A minibinder against the HTH domain of Bacillus subtilis YdeC

The starting design is an 85-residue helical minibinder set against the AraC/XylS-type helix-turn-helix domain of YdeC, an uncharacterized transcriptional regulator. All structures and outcomes here come from computational prediction, not from measurement.

Target sequence: KQMLNWIHLHYVEKITLEDIAKAGQLSRSECCRYFKRMLNKTPLRYVMDYRIQKSLLLLQHPESNVTEVSYQVGFNSTSYFISKFQQAMNMTPLSYKKM

Starting design: SPEAERFLRSLRRVFKRRGYTREERRSFMERLSDVFFGDDPAAEEAVAGRPPEEAEAILELARALKSLSSSEGLRLFGLAVREAQ

The two are predicted to dock like this:
Amino acid sequence: KQMLNWIHLHYVEKITLEDIAKAGQLSRSECCRYFKRMLNKTPLRYVMDYRIQKSLLLLQHPESNVTEVSYQVGFNSTSYFISKFQQAMNMTPLSYKKM
Amino acid sequence: SPEAERFLRSLRRVFKRRGYTREERRSFMERLSDVFFGDDPAAEEAVAGRPPEEAEAILELARALKSLSSSEGLRLFGLAVREAQ
């Protein structure tokens, strides 16, 4: 709970495995085991998925644009965001927005 | 896919039966997101204070998303977000 809550408050920032583990008062190994057992993904994969999920909600606003959304959800590069979005969603953010 | 169609039909039924406004559909989707991406305590928090019928719908829809692979669940959630608009 403490690790997930911390991620939800800080996902826009650069996040390391150590940051997440520290928030849960766990070692890195314990943190990874928790995320695998409870959520079936690595901690950093969870962060990436959470950012993509948040982008889905933001992209529905008529005034949104892909570049702004990418930074709003914590990506440092719009092209990287588009790549990760495409891997997760099998479509570009622009295509998703225009559905 | 048949699973996605059933999911979206269920979502539409909830919105229609409850008579949700656009803002209420958005709030519903935010709670669904919290349950889908959370653990059991987060799920309990997301539905706290909601009408029992709404809470049950959120939990059931989140369970359906979680029964899929991580990528399939995220894609179906994305389609649901479009539907709620």

The binder rests on the target mainly through two helices. On helix 2, Phe37 lies against target Tyr46, Asp49, Tyr50 and Gln53, and Ser33 hydrogen-bonds to that glutamine. On helix 5, Leu74, Phe77 and Val81 cover a patch that includes target Ile52, Leu56 and Leu57. Polar contacts flank it, with binder Ser70 reaching target Lys41 and binder Arg82 reaching Gln60 and the target's C-terminal end.

Round 1. F37L+G78A changes both helices. Binder Phe37 covers the site around target Tyr46, while Gly78 makes a backbone hydrogen bond to target Tyr96. The pair is predicted to be deleterious, so the start remains the running best. Leu37 keeps a backbone bond to Tyr46 but stops packing against it and Asp49, and Ala78 meets target Leu56, Met89 and Tyr96. Thinner coverage at 37 or crowding at 78 could be responsible.

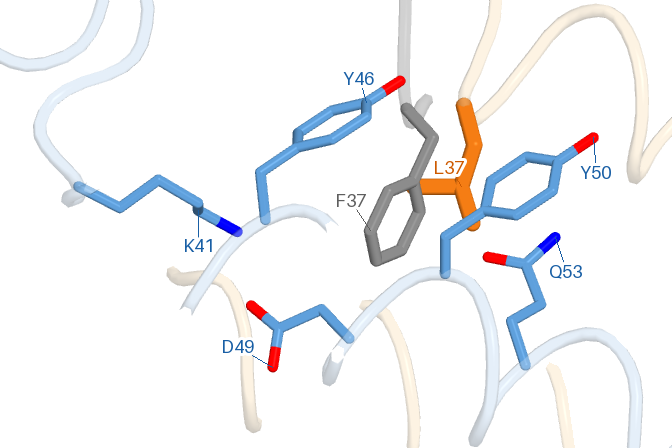
F37L beside target Tyr46, Asp49, Tyr50 and Gln53, with the old side chain gray, the new one orange and target residues blue. Here and below, any dashes link polar atoms that lie close in one sampled model; the text goes by what most predictions agree on, which may be fewer bonds.

Round 2. D39Y+R75S replaces a loop aspartate that touches target Leu4 and hydrogen-bonds to Tyr34, and an arginine resting on target Met89. The prediction is deleterious. Binder Tyr39 reaches target Leu4, Asn5 and His8, bonding to Asn5 instead, while Ser75 only grazes the surface. The new loop contacts may not repay those given up.

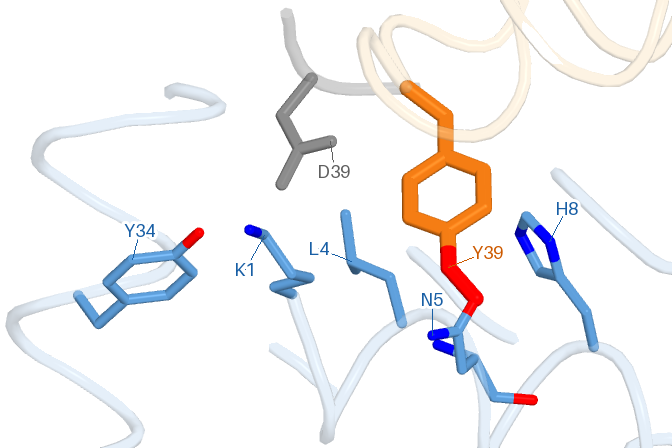
D39Y with target Leu4, Asn5, His8 and Tyr34.

Round 3. F37K+R82Y alters the ring at the target's Tyr46 site and the arginine that hydrogen-bonds to target Gln60 and the backbone of Lys97 and Met99. Together the swaps are predicted to be deleterious. Binder Lys37 brings a positive charge near target Lys41, and Tyr82 retains only the Met99 hydrogen bond. Repulsion and lost bonds are both plausible costs.

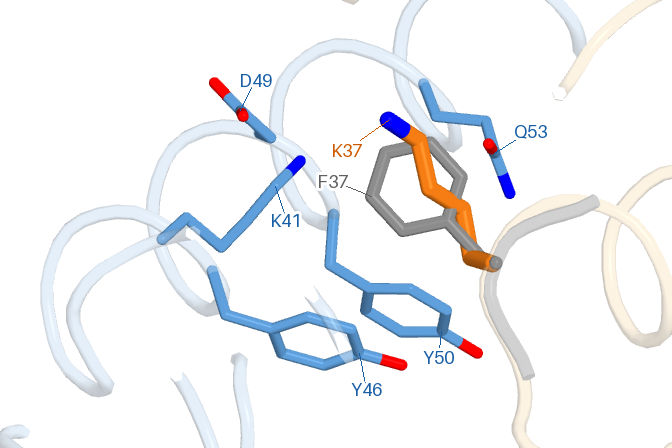
F37K among target Lys41, Tyr46, Tyr50 and Gln53.

Round 4. In F77D+R82D, aspartates replace binder Phe77, which covers target Gln53, Leu56 and Leu57, and Arg82, which holds the target's C-terminal end. This is predicted to be strongly deleterious. The binder adopts a different pose, with Asp77 brushing target Lys84 and Asp82 finding no lasting partner. Short acidic side chains probably suit neither a leucine patch nor backbone carbonyls.

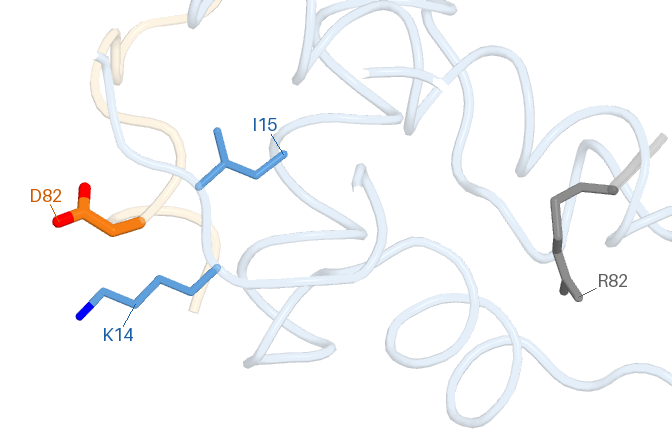
R82D with target Lys14 and Ile15, the old binder laid onto the new pose.

Round 5. S70L+V81A acts on the serine bonded to target Lys41 and the valine lying on target Leu57 and Gln60. The combination is predicted to be deleterious. Binder Leu70 touches target Asp49 but cannot supply the hydrogen bond, and Ala81 reaches only Gln60. Either the missing hydroxyl or the reduced cover of Leu57 may matter.

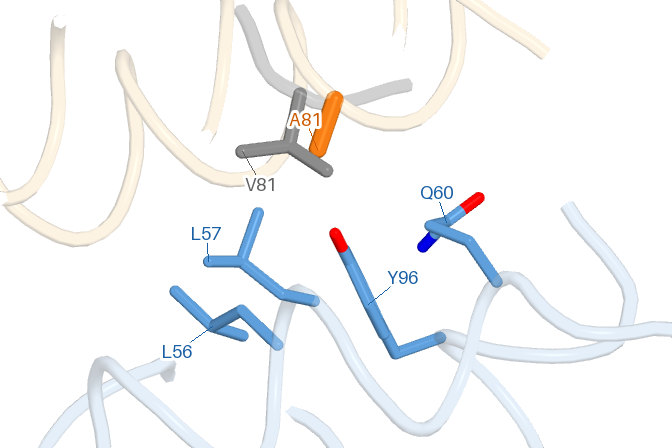
V81A near target Leu56, Leu57, Gln60 and Tyr96.

Round 6. S71D+R82K changes a serine that only skims target Ala88, along with the arginine at target Gln60, Tyr96 and Met99. The swaps are predicted to be beneficial, and both enter the running best. Binder Asp71 forms a salt bridge with target Arg45, despite the like charge of nearby Asp49. Lys82 keeps the arginine's packing and Gln60 bond, and bonds to the backbone of target Tyr96 and Lys97. The salt bridge is an attractive explanation, though neither swap is tested alone.

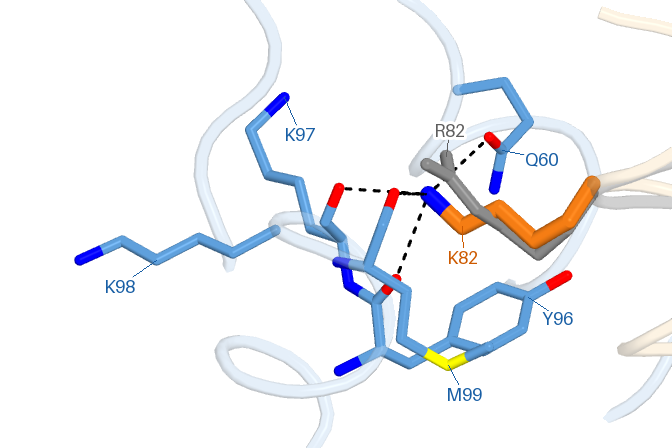
R82K with target Gln60, Tyr96, Lys97 and Met99.

Round 7. D71S+G78A returns the partner of target Arg45 to serine and adds a methyl group to the glycine beside target Tyr96. The predicted effect is strongly deleterious. Binder Ser71 has no stable contact, and Ala78 again sits against target Leu56, Met89 and Tyr96. Losing the salt bridge probably hurts, and the methyl may hinder the helix's close approach.

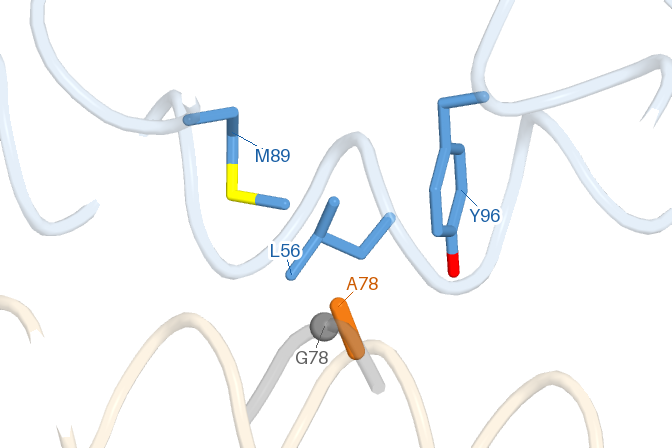
G78A against target Leu56, Met89 and Tyr96.

Round 8. S27A+F37M pairs a swap at binder Ser27, which has no regular target contact, with one at the target's Tyr46 site. This is predicted to be beneficial and becomes the running best. Met37 preserves the backbone bond and all of the phenylalanine's packing partners, suggesting that a flexible nonpolar chain can fill this site. Ala27 stays out of contact, though it might favor the helix. The contacts alone do not explain the gain.

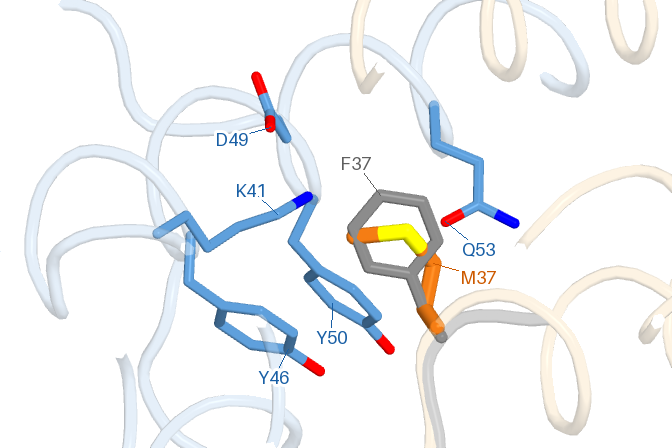
F37M beside target Tyr46, Asp49, Tyr50 and Gln53.

Round 9. D39E+F77V+L79K involves binder Asp39 on target Leu4, Phe77 on target Gln53 and Leu57, and Leu79 at the edge of target Met99. The set is predicted to be deleterious. Glu39 adds a hydrogen bond to target Tyr34, Val77 shifts to Leu56, and Lys79 finds no partner. Binder Ser33 also loses its bond to Gln53. Valine may be too short to stand in for the ring.

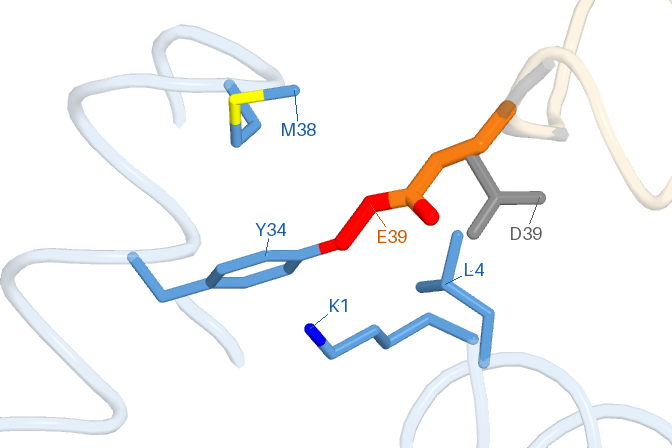
D39E with target Lys1, Leu4, Tyr34 and Met38.

Round 10. E30V+F36W+M37F reworks helix 2, where Glu30 grazes target Leu57, Phe36 leans on target Gln53, and Met37 fills the Tyr46 site. The result is predicted to be beneficial, and all three swaps are carried forward. Val30 and Trp36 make only glancing contact, while Phe37 adds a backbone bond to target His8. Elsewhere, binder Ser70 gains a bond to target Asp49, and binder Asp71 is no longer close to that acid. A small resettling of the interface may be the cause, so this does not establish that phenylalanine beats methionine.

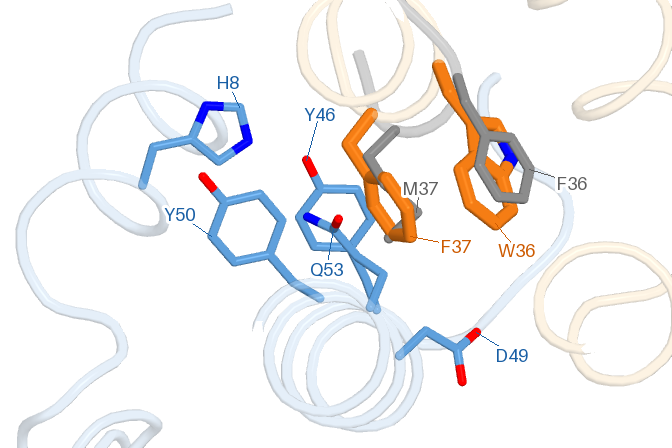
M37F and F36W with target His8, Tyr46, Tyr50 and Gln53.

Round 11. S70K+F77I replaces the serine now bonded to target Lys41 and Asp49, and the ring on target Leu57. It is predicted to be strongly deleterious. Binder Lys70 lies against Lys41 with neither bond, and Ile77 scarcely reaches target Leu56. The binder also loses its Asp71 salt bridge and the Phe37 backbone bond to target Tyr46, suggesting a disturbance across both helices.

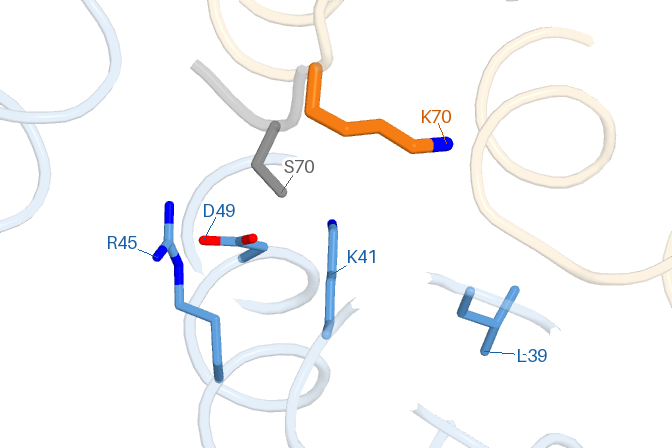
S70K near target Leu39, Lys41, Arg45 and Asp49.

Round 12. F37I+F77L+V81T changes the binder's ring at target Tyr46 and both of its residues covering target Leu57. The outcome is predicted to be deleterious. Ile37 keeps the packing partners but loses the backbone bonds to target His8 and Tyr46. Leu77 only brushes target Leu56, while Thr81 keeps valine's contacts. The lost bonds and a poorer nonpolar cover for Leu57 could each contribute.

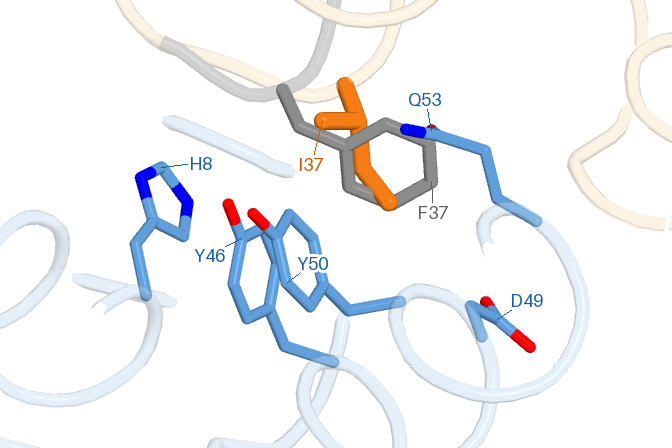
F37I with target His8, Tyr46, Asp49 and Tyr50.

Round 13. F77P+K82T swaps binder Phe77, on target Leu57, and Lys82, bonded to target Gln60, Tyr96 and Lys97. The pair is predicted to be strongly deleterious. No reliable binding arrangement emerges, so new contacts cannot be read. Proline likely disrupts helix 5, and threonine lacks lysine's reach.

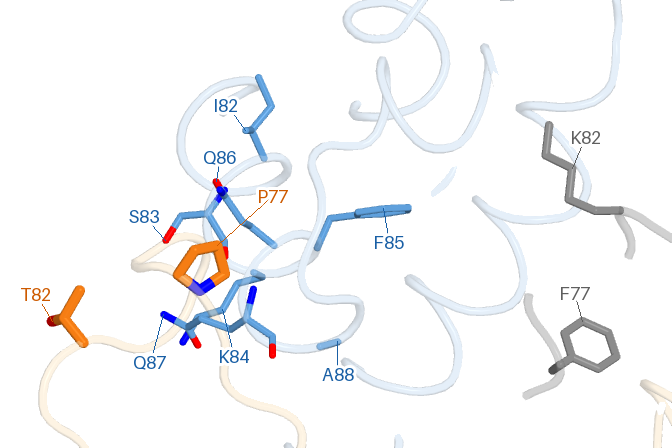
K82T and F77P with target Ile82 through Ala88, the variant laid onto the earlier design's pose.

Round 14. V30Y+D71V+F77L alters the valine skimming target Leu57, the aspartate paired with target Arg45, and the phenylalanine resting on Leu57. These swaps are predicted to be strongly deleterious. Binder Tyr30 now meets Leu57 and Leu77 moves to target Leu56, but Val71 cannot form the salt bridge, and binder Ser70 and Leu74 let go of target Asp49. A new bridge from binder Asp34 to target Lys54 apparently does not compensate.

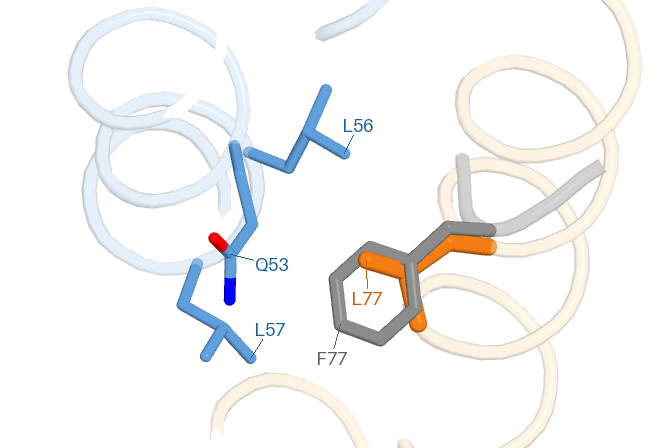
F77L beside target Gln53, Leu56 and Leu57.

Round 15. F37L+S70K revisits the ring at target Tyr46 and the serine linking target Lys41 and Asp49. The prediction is strongly deleterious. Binder Leu37 again packs only against target Tyr50 and Gln53. Lys70 forms a salt bridge with Asp49 but lies close to target Arg45, whose bridge to binder Asp71 disappears. The new charge pair may come at the expense of the existing one.

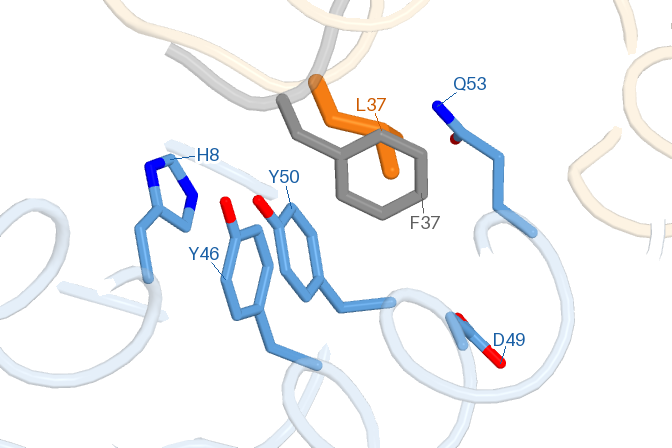
F37L with target His8, Tyr46, Asp49, Tyr50 and Gln53.

Round 16. F37Y+D71S+R75F changes the same ring, the partner of target Arg45, and binder Arg75, which now hydrogen-bonds to target Asn90 and the Ala88 backbone. The trio is predicted to be strongly deleterious. Tyr37 reproduces the phenylalanine's contacts, whereas Ser71 loses the salt bridge and Phe75 keeps only packing against target Met89. The polar losses on helix 5 seem the likelier cause.

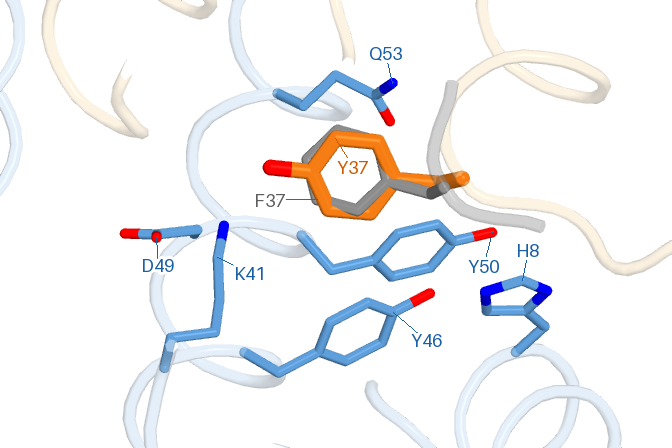
F37Y among target His8, Lys41, Tyr46 and Tyr50.

Round 17. F37P+K82R puts proline at the target's Tyr46 site and restores arginine in place of the lysine bonded to target Gln60, Tyr96 and Lys97. This is predicted to be deleterious. Binder Pro37 loses target Asp49 and the His8 bond, and Arg82 resumes its original contacts. Reduced coverage at 37 is a plausible reason, although the arginine's share is unresolved.

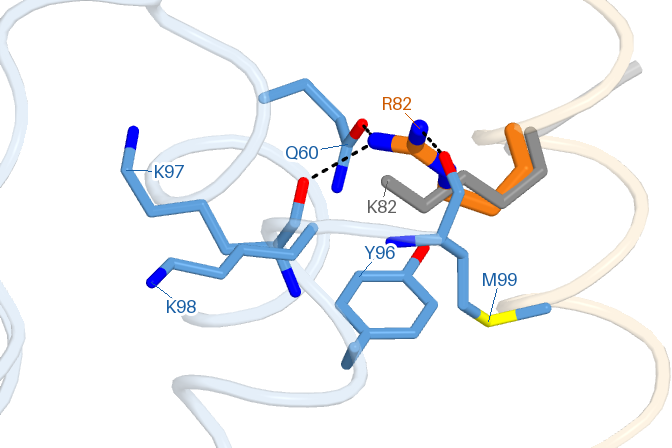
K82R near target Gln60, Tyr96, Lys97 and Met99.

Round 18. F37M+G78F+Q85N alters the ring on target Tyr46, the glycine against target Tyr96, and the terminal glutamine on target Gln60. The change is predicted to be strongly deleterious. The binder cannot be placed with confidence. Since methionine is accommodated at 37 in round 8, suspicion falls mostly on a bulky ring at the close-fitting position 78, though Asn85 may contribute.

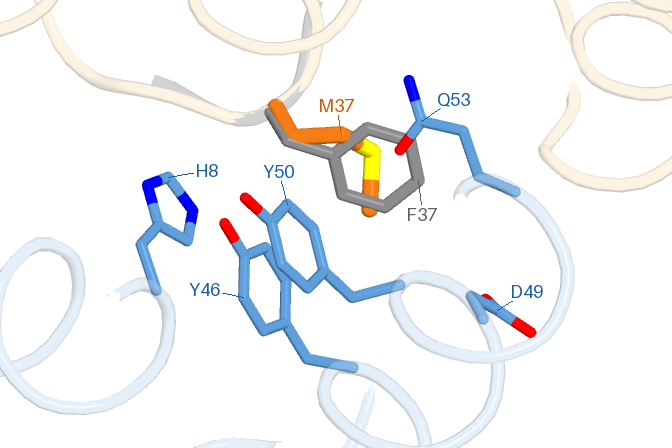
F37M with target His8, Tyr46, Asp49, Tyr50 and Gln53.

The overall best is the design from round 10, which carries S27A+E30V+F36W+S71D+R82K relative to the start, with position 37 back at phenylalanine. Together these swaps are predicted to be strongly beneficial, and the interface is modelled with confidence.

Final design: SPEAERFLRSLRRVFKRRGYTREERRAFMVRLSDVWFGDDPAAEEAVAGRPPEEAEAILELARALKSLSSDEGLRLFGLAVKEAQ

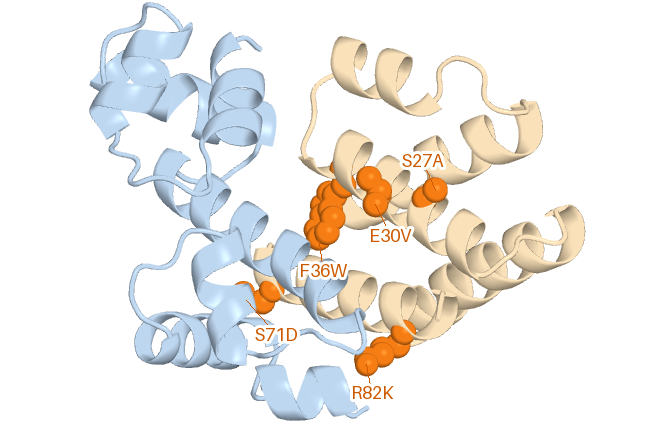
The whole final complex, with the target pale blue, the binder pale orange and side chains that differ from the start as orange spheres.

For this target, the predictions favor a nonpolar center with specific polar contacts around it. Binder position 37 suits phenylalanine or methionine, spanning target Tyr46, Asp49, Tyr50 and Gln53 while keeping the backbone bond to Tyr46. On helix 5, Leu74 covers target Ile52, Phe77 and Val81 cover target Leu57, and Gly78 allows a close approach to target Tyr96.

Around that center, the favored residues are a small hydrogen-bonding serine at 70 for target Lys41 and Asp49, aspartate at 71 for target Arg45, and arginine at 75 for target Ala88 through Asn90. Position 82 suits a long, positive hydrogen-bond donor, lysine in the best design, for target Gln60 and the C-terminal backbone.

The predictions disfavor variants that remove Asp71, enlarge Gly78, replace Phe77 with a smaller or charged residue, put lysine at 37 or 70, or place proline in a contact helix. Every round combines swaps, so these preferences are inferences about combinations, and the best supported are those that recur.